# A nanobody on a TfoX/Sxy-family regulator: reading an interface one mutant at a time

## The starting pose

The target is a TfoX/Sxy-family transcriptional regulator of competence genes from *Terracoccus luteus*; the sequence shown may be one domain of it. The binder is a nanobody, a single antibody domain that grips mainly with three loops, CDR1 to CDR3. Every structure and every binding outcome described here is computed, not measured in a laboratory.

Target sequence: MSTSDEAGVQAVDEARESFVDLLPMGPDIELRRMFGTLAALVDGHVFALVLGDQIGVKVGEAGRSELSRMPGSAPLLLGGRPMVSFPALPPGLDDDEVHAWLSRARDHVVAHPPQPRRRRR

Starting nanobody: QVQLVESGGGLVQPGGRLRLSCAASGFEGRLKNMQWYRQSPGTERELVAAIHSKISFRDYGDSVKGRFTISRDNAKTTVYLEMNSLKPEDTATYYCSAIVDFRLYWGRGTQVTVSS

Here is the predicted structure of the unmutated complex.
């Protein structure tokens, strides 16, 4: 049994648990599994996702710039391709900081929707 | 199977009080976030209050801050919404929602009517 394999699986599980535990909630929030990720959507648009042991947040160019200046900052890679719109949160953030970034991402997507809001069920 | 059952709704006069309950059952996973939403006919559903599983944050809608309090029991299978200083604008169907095993579940709702 490889220690790095066990640690990697545990880190993925912890990231998904933390992501869900720290999501901002609201009437249009959805969770969706897709392509090895767990995504959070507002009004049908993804604002955050967890991929592997990383949480990515759609916070616009200003937020991306802020995150890029933090130690440990890196883009998320999906199938080898960078997800530029979803900069990863750096390691070492506490729960309040993660919640704040997720909330900022939700607010960003609500304010800058790529499509008109979908009708609710 | 997961069920969420709301209770405690009813008719109350302005300035009155109500306590809503939501009991969660039929699950094997861990209860994550629990929330209260409300909706009046012809309006969009809005968040009233949320209680998180890992952090002590309580989120409240702006229109209910200072008047409503969300709490949960020691078993973390029931959440409450204590509603004080009720106004006609609080009239709505109130829905409980919870995350279980990364899925979002909803109750059927309970009616709150604030009228003289």
């Amino acid at each position: 049994m490889s220690t790095s394999d066990e640690a990697g699986v545990q880190a993925v599980d912890e990231a998904r648990e933390s992501f869900v535990d720290l999501l901002p909630m609201g009437p249009d929030i959805e969770l969706r599994r897709m392509f090895g990720t767990l995504a959070a959507l507002v009004d049908g648009h993804v604002f955050a996702l967890v991929l592997g042991d990383q949480i990515g947040v759609k916070v616009g160019e200003a937020g991306r710039s802020e995150l890029s200046r933090m130690p440990g900052s890196a883009p998320l890679l999906l199938g080898g391709r960078p997800m530029v719109s979803f900069p990863a949160l750096p390691p070492g953030l506490d729960d309040d900081e993660v919640h704040a970034w997720l909330s900022r991402a939700r607010d960003h997507v609500v304010a800058h929707p790529p499509q008109p809001r979908r009708r609710r069920r | 199977q997961v069920q969420l059952v709301e209770s405690g709704g009813g008719l109350v006069q302005p300035g009155g009080r109500l306590r809503l309950s939501c009991a969660a059952s039929g699950f094997e996973g861990r209860l994550k976030n629990m929330q209260w939403y409300r909706q009046s006919p012809g309006t969009e559903r809005e968040l009233v209050a949320a209680i998180h599983s890992k952090i002590s944050f309580r989120d409240y809608g702006d229109s209910v801050k200072g008047r409503f309090t969300i709490s949960r029991d020691n078993a973390k299978t029931t959440v409450y919404l204590e509603m004080n200083s009720l106004k006609p604008e609080d009239t709505a169907t109130y829905y409980c929602s919870a995350i279980v095993d990364f899925r979002l579940y909803w109750g059927r709702g309970t009616q709150v009517t604030v009228s003289s």

Residues are numbered sequentially along each chain, not by an antibody scheme.

In the modelled complex, the nanobody sits across three neighboring parts of the target. One is an acidic helix carrying Glu17 and Asp21, with Val20 and Leu22 among its greasy residues. The next is the loop from Leu23 to Pro27, where Met25 stands out. The third is a set of strands offering Ile29, Leu31 and Leu38. A second helix adds Asp95 and His99 at the edge.

The binder's CDR1 places Lys32 against Glu17 and Asp21, and Asn33 and Gln35 against Met25. In CDR2, Ser53 and Lys54 face Asp21, while Ile55 and Phe57 lie near His99. In CDR3, Ile99 and Phe102 cover the hydrophobic residues. Framework residues Tyr37 and Arg45 hold the loop at Gly26 and Pro27.

## CDR3 and the outer edge of CDR2

The first mutant combines Ser53Thr, Ile99Met, Phe102Leu and Leu104Asn. In the parent sequence, here the starting design, Ser53 hydrogen-bonds to Asp21, Ile99 packs against Val20, Met25 and Leu31, and Phe102 covers Arg16, Glu17, Val20 and Leu38. Leu104 only grazes Met25 and Ile29. Together, the mutations are predicted to hurt binding. The model gives no reliable placement for the new side chains, so their contacts can't be read. One possible factor is that leucine lacks the broad aromatic ring of Phe102, but the four changes can't be separated.

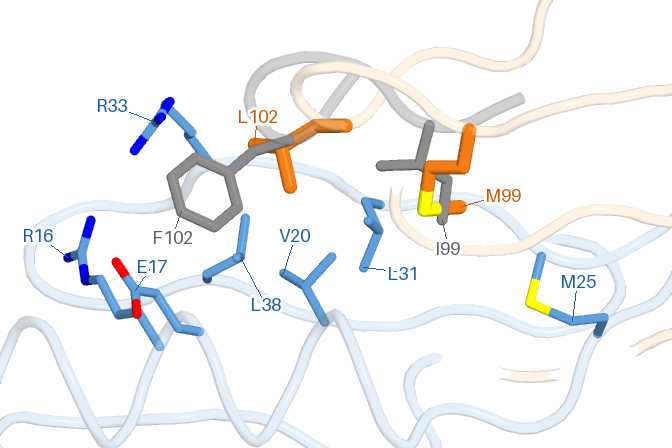
Close-up of Phe102Leu and Ile99Met near target residues Val20, Met25, Leu31 and Leu38, with the old side chains gray, the new ones orange and the target's residues blue. In every panel, a dashed line is a polar contact in that particular model; some don't hold up in repeat predictions, and the text doesn't count them.

The next mutant returns to the starting design and pairs Phe57Trp with Asp59Thr. Phe57 packs on His99, and Asp59 merely brushes it. Once both mutations are considered, binding is expected to stay about level with the parent sequence, which remains unchanged. Trp57 reaches Leu22 as well as His99, and Leu104 gains packing on Met25, but Thr59 has no steady contact and Lys32 loses packing on Asp21. These gains and losses may roughly cancel.

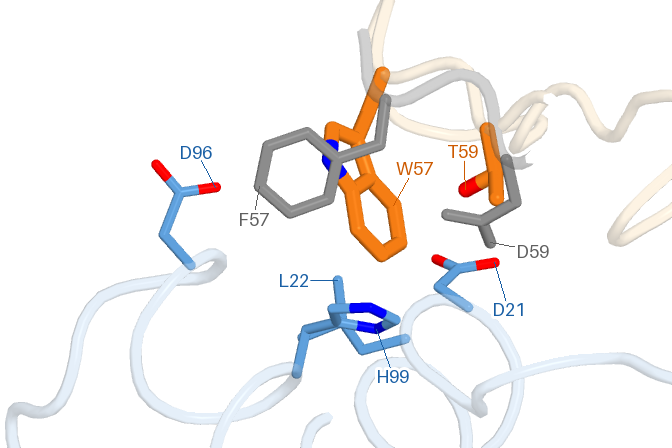
Close-up of Phe57Trp and Asp59Thr near target residues Leu22, Asp96 and His99.

## CDR1 and the acidic helix

Now Lys32Arg is joined by Ile55Leu. Lys32 makes salt bridges with Glu17 and Asp21 and packs on Val20 and Asp21; Ile55 packs on Leu22, Asp95 and His99. Carrying both mutations, the binder is predicted to bind far better than the parent sequence, and both are carried forward. Arg32 keeps its salt bridge with Asp21, though not the one with Glu17, and Leu55 touches the same residues as before. Arginine preserves the positive charge that suits this acidic patch, but the contacts don't explain so large a gain, nor which mutation supplies it.

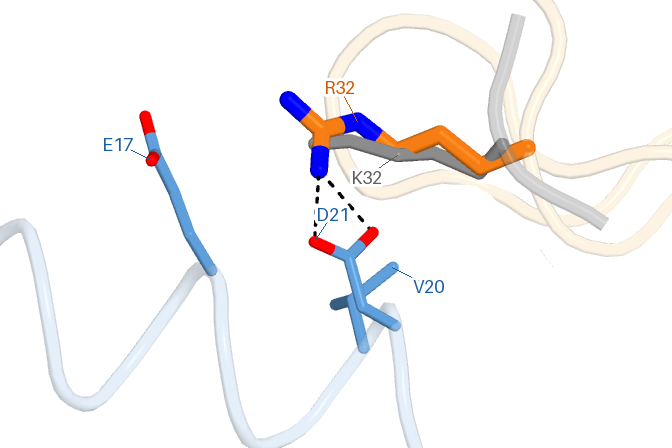
Close-up of Lys32Arg near target residues Glu17, Val20 and Asp21.

From this new parent, Leu104Thr is tested alone. Leu104 lies at the margin of Ile29, Glu30 and Leu31. The takeaway is that predicted binding deteriorates. Thr104 has no steady target contact, and Ile99 loses its packing on Leu31, although Asn33 gains a hydrogen bond to the backbone of Asp21. Threonine is smaller and more polar than leucine, which probably suits this greasy strand less well.

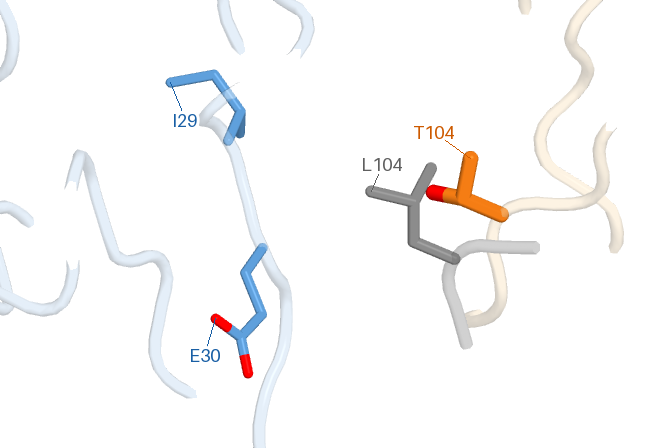
Close-up of Leu104Thr near target residues Ile29 and Glu30.

Another mutant carries Asn33Leu, Ser53Ile, Ile99Val and Leu104Gln. In the parent, the Asn33 side chain hydrogen-bonds to the backbone of Val20 and packs on Met25. Ser53 packs on Asp21, Ile99 on Val20 and Leu31, and Leu104 sits loosely by the strand. This combination seems to hurt binding badly, according to the prediction. None of the four new side chains has a trustworthy position. Isoleucine cannot offer Asp21 the polar partner that serine can, which may contribute, but no single mutation can be blamed.

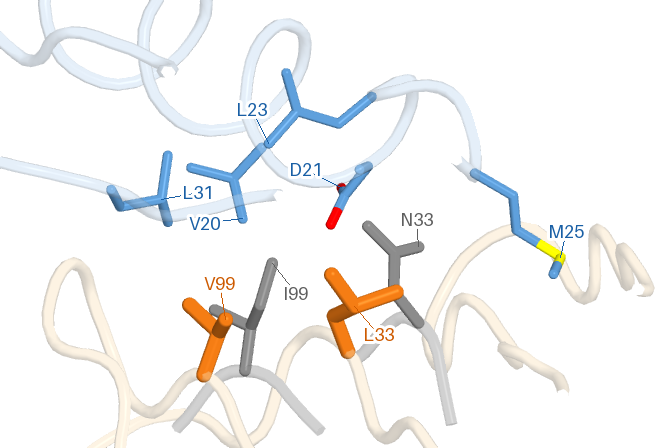
Close-up of Asn33Leu and Ile99Val near target residues Val20, Asp21, Met25 and Leu31.

Asn33Gly comes with Arg103Leu. Asn33 has the contacts just described, while Arg103 sits close to the target's Arg33, a pairing of like charges. Once this pair is considered, binding is expected to decrease sharply relative to the parent sequence. The pose around both sites is uncertain. Glycine has no side chain with which to touch Met25, a plausible part of the loss; removing the like charge at 103 evidently doesn't rescue the pair.

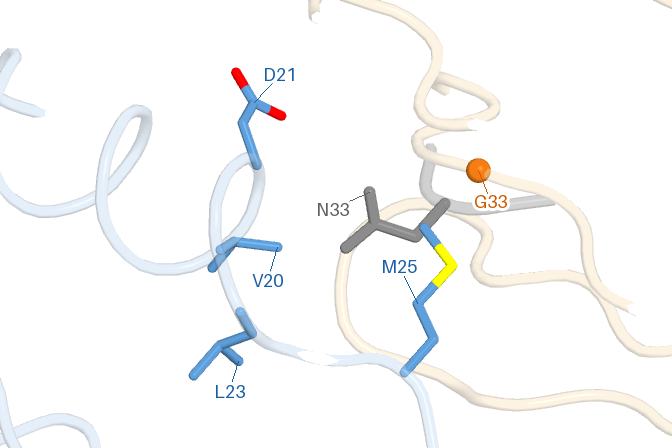
Close-up of Asn33Gly near target residues Val20, Asp21, Leu23 and Met25.

The following mutant has Asn33Arg, Phe57Val, Arg103Gly and Leu104Phe. Besides the contacts of Asn33 and Arg103, it alters Phe57, which now only skims His99, and Leu104 beside the strand. Carrying all four, the binder is predicted to bind far worse than the parent sequence. Again the new contacts can't be read with confidence. Arginine is much bulkier than asparagine and may fit poorly beside Met25, though the other mutations leave this unproven.

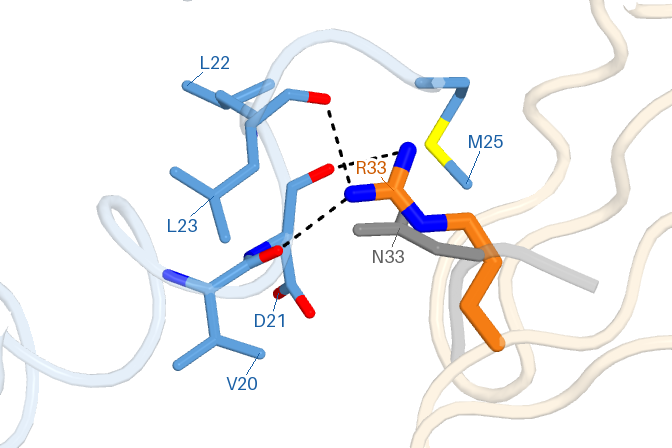
Close-up of Asn33Arg near target residues Val20, Asp21, Leu22 and Met25.

Asn33Pro and Phe102Tyr are then combined. Asn33 bonds to the Val20 backbone and packs on Met25, and Phe102 packs on Arg16, Glu17, Val20 and Leu38. The takeaway for this pair: binding is predicted to deteriorate. Pro33 packs on Val20 but leaves Met25, and Tyr102 loses Glu17. Nearby, Arg32 loses its salt bridge with Asp21, despite new hydrogen bonds from CDR2 to that residue. Proline's rigidity may disturb CDR1, but the pair isn't resolved.

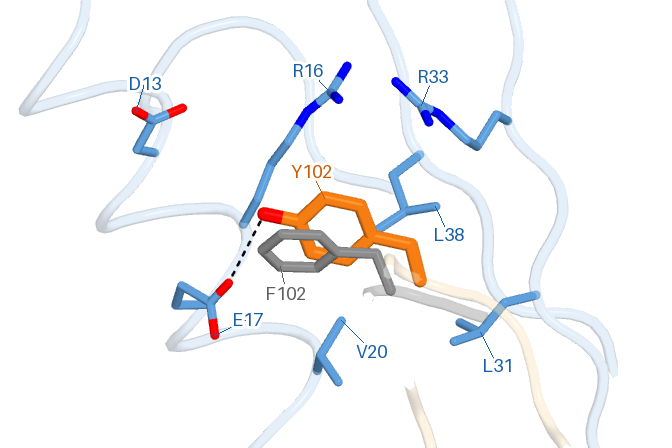
Close-up of Phe102Tyr near target residues Arg16, Glu17, Val20 and Leu38.

Arg32Ile, Asn33Gln, His52Asp and Phe102Ile arrive together. They replace the Arg32 salt bridge with Asp21, the Asn33 contacts, the packing of His52 on Met25, and Phe102's hydrophobic cover. As a set, they seem to hurt binding severely in the prediction. The new side chains aren't placed reliably. Isoleucine at 32 cannot form a salt bridge, a likely but not isolated cost.

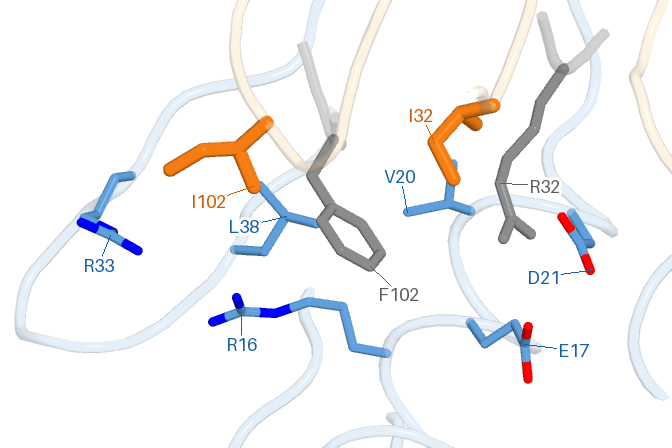
Close-up of Phe102Ile and Arg32Ile near target residues Arg16, Glu17, Val20, Asp21 and Leu38.

## The Met25 loop

Gln35His is a single mutation at a residue that packs on Met25. Once it is considered, binding is expected to decrease relative to the parent sequence. His35 still packs on Met25, while the binder's Trp106 loses Pro27. That lost packing may matter, but the contacts offer only a partial explanation.

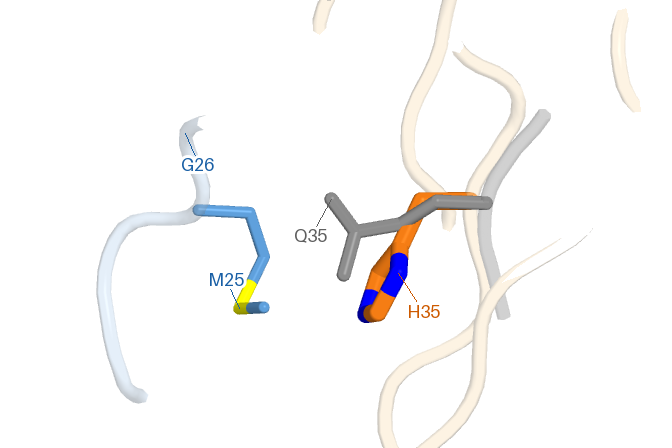
Close-up of Gln35His near target residues Met25 and Gly26.

A broader mutant brings Ala50Phe, Leu55His, Phe102Asp and Leu104Phe. Ala50 lightly touches Met25, Leu55 packs on Leu22, Asp95 and His99, Phe102 covers its mixed patch, and Leu104 skirts the strand. Carrying these, the binder is predicted to bind far worse than the parent sequence. Phe50 and Phe104 both pack on Met25, and Asp102 forms salt bridges with Arg16 and Arg33, yet His55 has no steady contact and Asp102 gives up Val20. Trading a greasy ring for a charged group probably costs hydrophobic cover, although the mutations remain entangled.

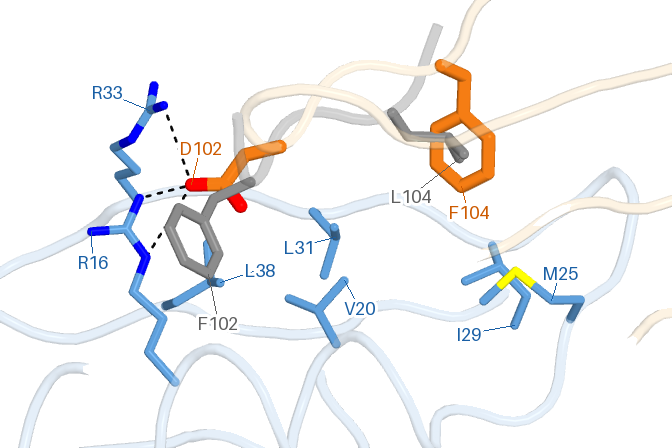
Close-up of Phe102Asp and Leu104Phe near target residues Arg16, Val20, Met25, Arg33 and Leu38.

His52Tyr stands alone. His52 packs on Met25 from CDR2. The takeaway is that predicted binding improves greatly, so Tyr52 joins Arg32 and Leu55 in the parent sequence. Its side chain now hydrogen-bonds to the backbone of Met25 and packs on both Met25 and His99, while some neighboring contacts, such as Ile99 on Val20, are lost. Tyrosine combines a large aromatic surface with a polar hydroxyl, a likely reason it suits this loop.

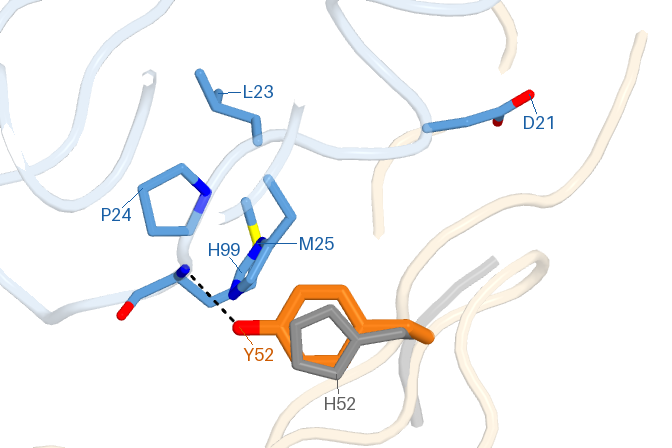
Close-up of His52Tyr near target residues Pro24, Met25 and His99.

Arg30Phe, Asp101His, Phe102His and Leu104Phe come next. In the parent, Arg30 makes salt bridges with Glu17 and Asp21, Asp101 barely meets Val20, Phe102 packs as before, and Leu104 packs on Glu30. The set is predicted to hurt binding. Phe104 spreads over Met25, Ile29, Glu30 and Leu31, but Phe30 has no steady contact, His102 covers less, and Tyr52 loses its hydrogen bond. Losing the positive charge at 30 is a plausible cost, not an isolated one.

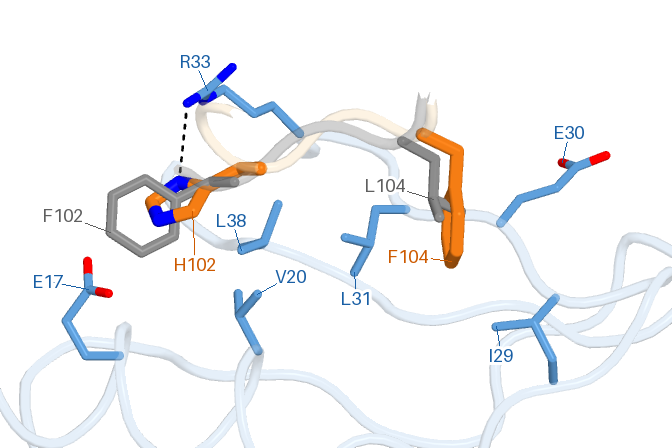
Close-up of Phe102His and Leu104Phe near target residues Val20, Ile29, Leu31, Arg33 and Leu38.

## Charge and shape across the loops

Lys54Arg is paired with Ile99Leu. Lys54 packs on Asp21, and Ile99 on Met25. Once the pair is considered, binding is expected to stay about level with the parent sequence, which isn't changed. Arg54 hydrogen-bonds to Ser18 and makes salt bridges with Asp21 and Asp95. Leu99 moves its packing to Val20, and hydrogen bonds from Asn33 to Val20 and Ser53 to Asp21 disappear. The new charge pairing may be offset by these losses.

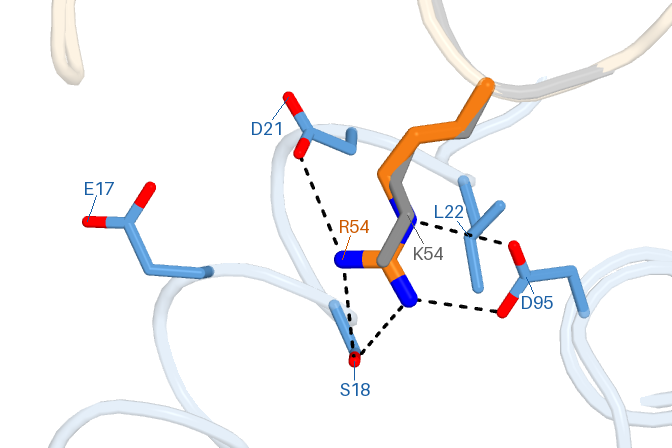
Close-up of Lys54Arg near target residues Ser18, Asp21 and Asp95.

Arg32Glu reverses a charge by itself. Arg32 now bridges both Glu17 and Asp21 and packs on Val20 and Asp21. Carrying this mutation, the binder is predicted to bind far worse than the parent sequence. Glu32 sits near Asp21 with the same negative charge, so repulsion is the likely reason, even though Lys54 gains a salt bridge with Asp21.

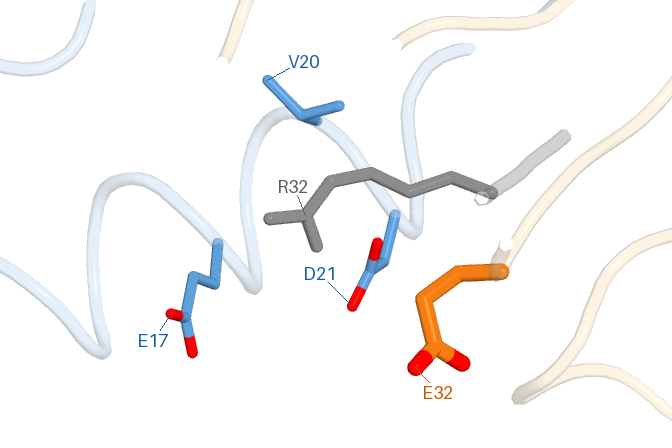
Close-up of Arg32Glu near target residues Glu17, Val20 and Asp21.

Asn33Thr, Lys54Arg, Phe57Lys and Leu104Phe form another set. Asn33 hydrogen-bonds to the backbone of Val20 and Asp21 and packs on Met25; Lys54 packs on Asp21, Phe57 on His99, and Leu104 on Glu30. The takeaway is that predicted binding improves, and all four are carried forward. Thr33 keeps only Met25, Arg54 regains the Ser18, Asp21 and Asp95 contacts seen earlier, Lys57 hydrogen-bonds to His99, and Phe104 covers Leu23, Met25, Ile29, Glu30 and Leu31. The added charge pairing and aromatic cover may outweigh the lost bonds at 33, but the credit stays shared.

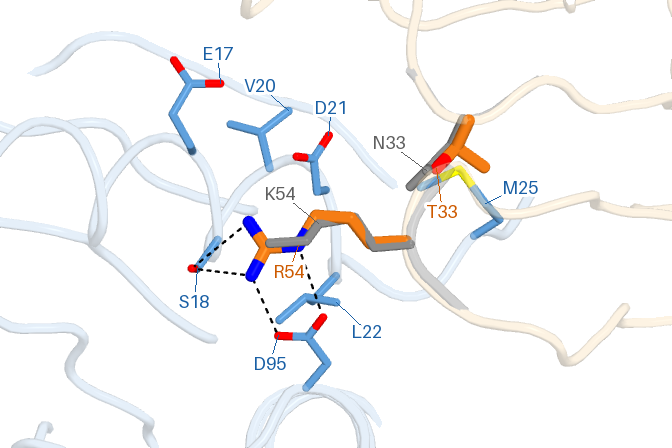
Close-up of Lys54Arg and Asn33Thr near target residues Ser18, Asp21, Met25 and Asp95.

Asp101Phe is tried alone on this updated parent. Asp101 barely reaches Val20. The mutation is predicted to hurt binding. Phe101 finds no steady target contact, and Tyr52 loses Pro24. Extra aromatic bulk seems to gain nothing here, though the contacts don't fully explain the drop.

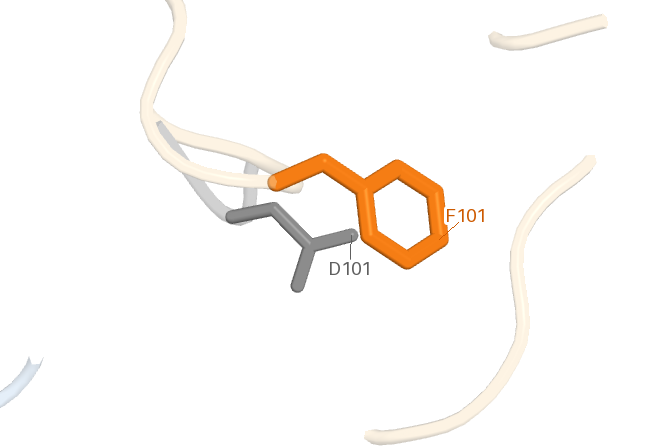
Close-up of Asp101Phe, with no target residue close enough to be drawn.

Arg32Leu and Ser53Ala are combined. Arg32 bridges Glu17 and Asp21, and Ser53 hydrogen-bonds to Asp21. Once both are considered, binding is expected to decrease relative to the parent sequence. Leu32 has no steady contact, Ala53 just touches Asp21, and Arg30 loses its salt bridge with Glu17. Both replacements remove polar partners for the acidic helix, the probable reason.

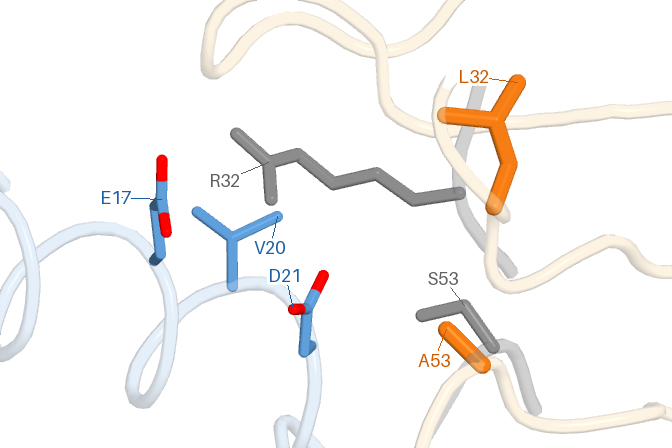
Close-up of Arg32Leu and Ser53Ala near target residues Glu17, Val20 and Asp21.

The best design is therefore the parent sequence carrying Lys32Arg, Asn33Thr, His52Tyr, Lys54Arg, Ile55Leu, Phe57Lys and Leu104Phe. It is predicted to bind far better than the starting design.

Final nanobody: QVQLVESGGGLVQPGGRLRLSCAASGFEGRLRTMQWYRQSPGTERELVAAIYSRLSKRDYGDSVKGRFTISRDNAKTTVYLEMNSLKPEDTATYYCSAIVDFRFYWGRGTQVTVSS

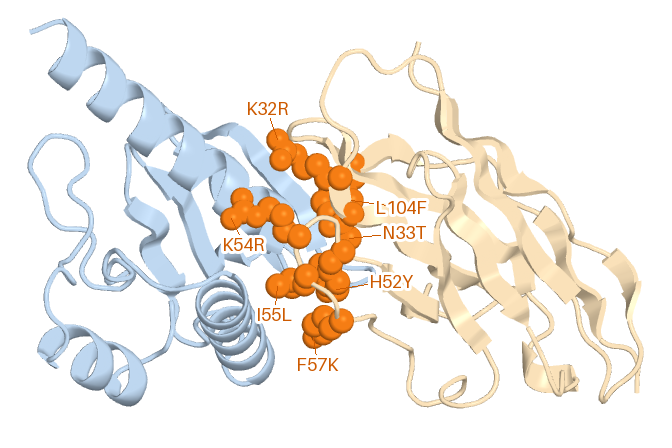
The whole final complex, with the target pale blue, the binder pale orange and the side chains that differ from the start shown as orange spheres.

## What this target wants from a binder

The predictions favor positive charge facing the acidic helix. Arginine at binder position 32 is the clearest case: glutamate alone is predicted to be very costly, and neutral replacements appear only in weaker combinations. Arg30 and Arg54 fit the same pattern, with less certainty, since neither was isolated. Ser53 is best left as a small polar partner for Asp21; its replacements all came in losing sets.

At the Met25 loop, Tyr52 has the strongest support, because it was tested alone. Gln35 is also worth keeping. Position 33 looks sensitive, and threonine is the only replacement there found in an improved design, although it came with other mutations.

For the hydrophobic strands, the predictions favor keeping Phe102, whose replacements never appear in an improved set. Position 104 favors a greasy side chain over threonine, but phenylalanine there depends on its companions: it occurs in both weaker and stronger designs. Leu55 suits the ground between Leu22 and His99, while position 57 tolerates more than one kind of side chain.

What to avoid, then, is negative charge beside Glu17 and Asp21, loss of greasy cover over Val20 and Leu38, and bulk at position 101 that finds nothing to touch.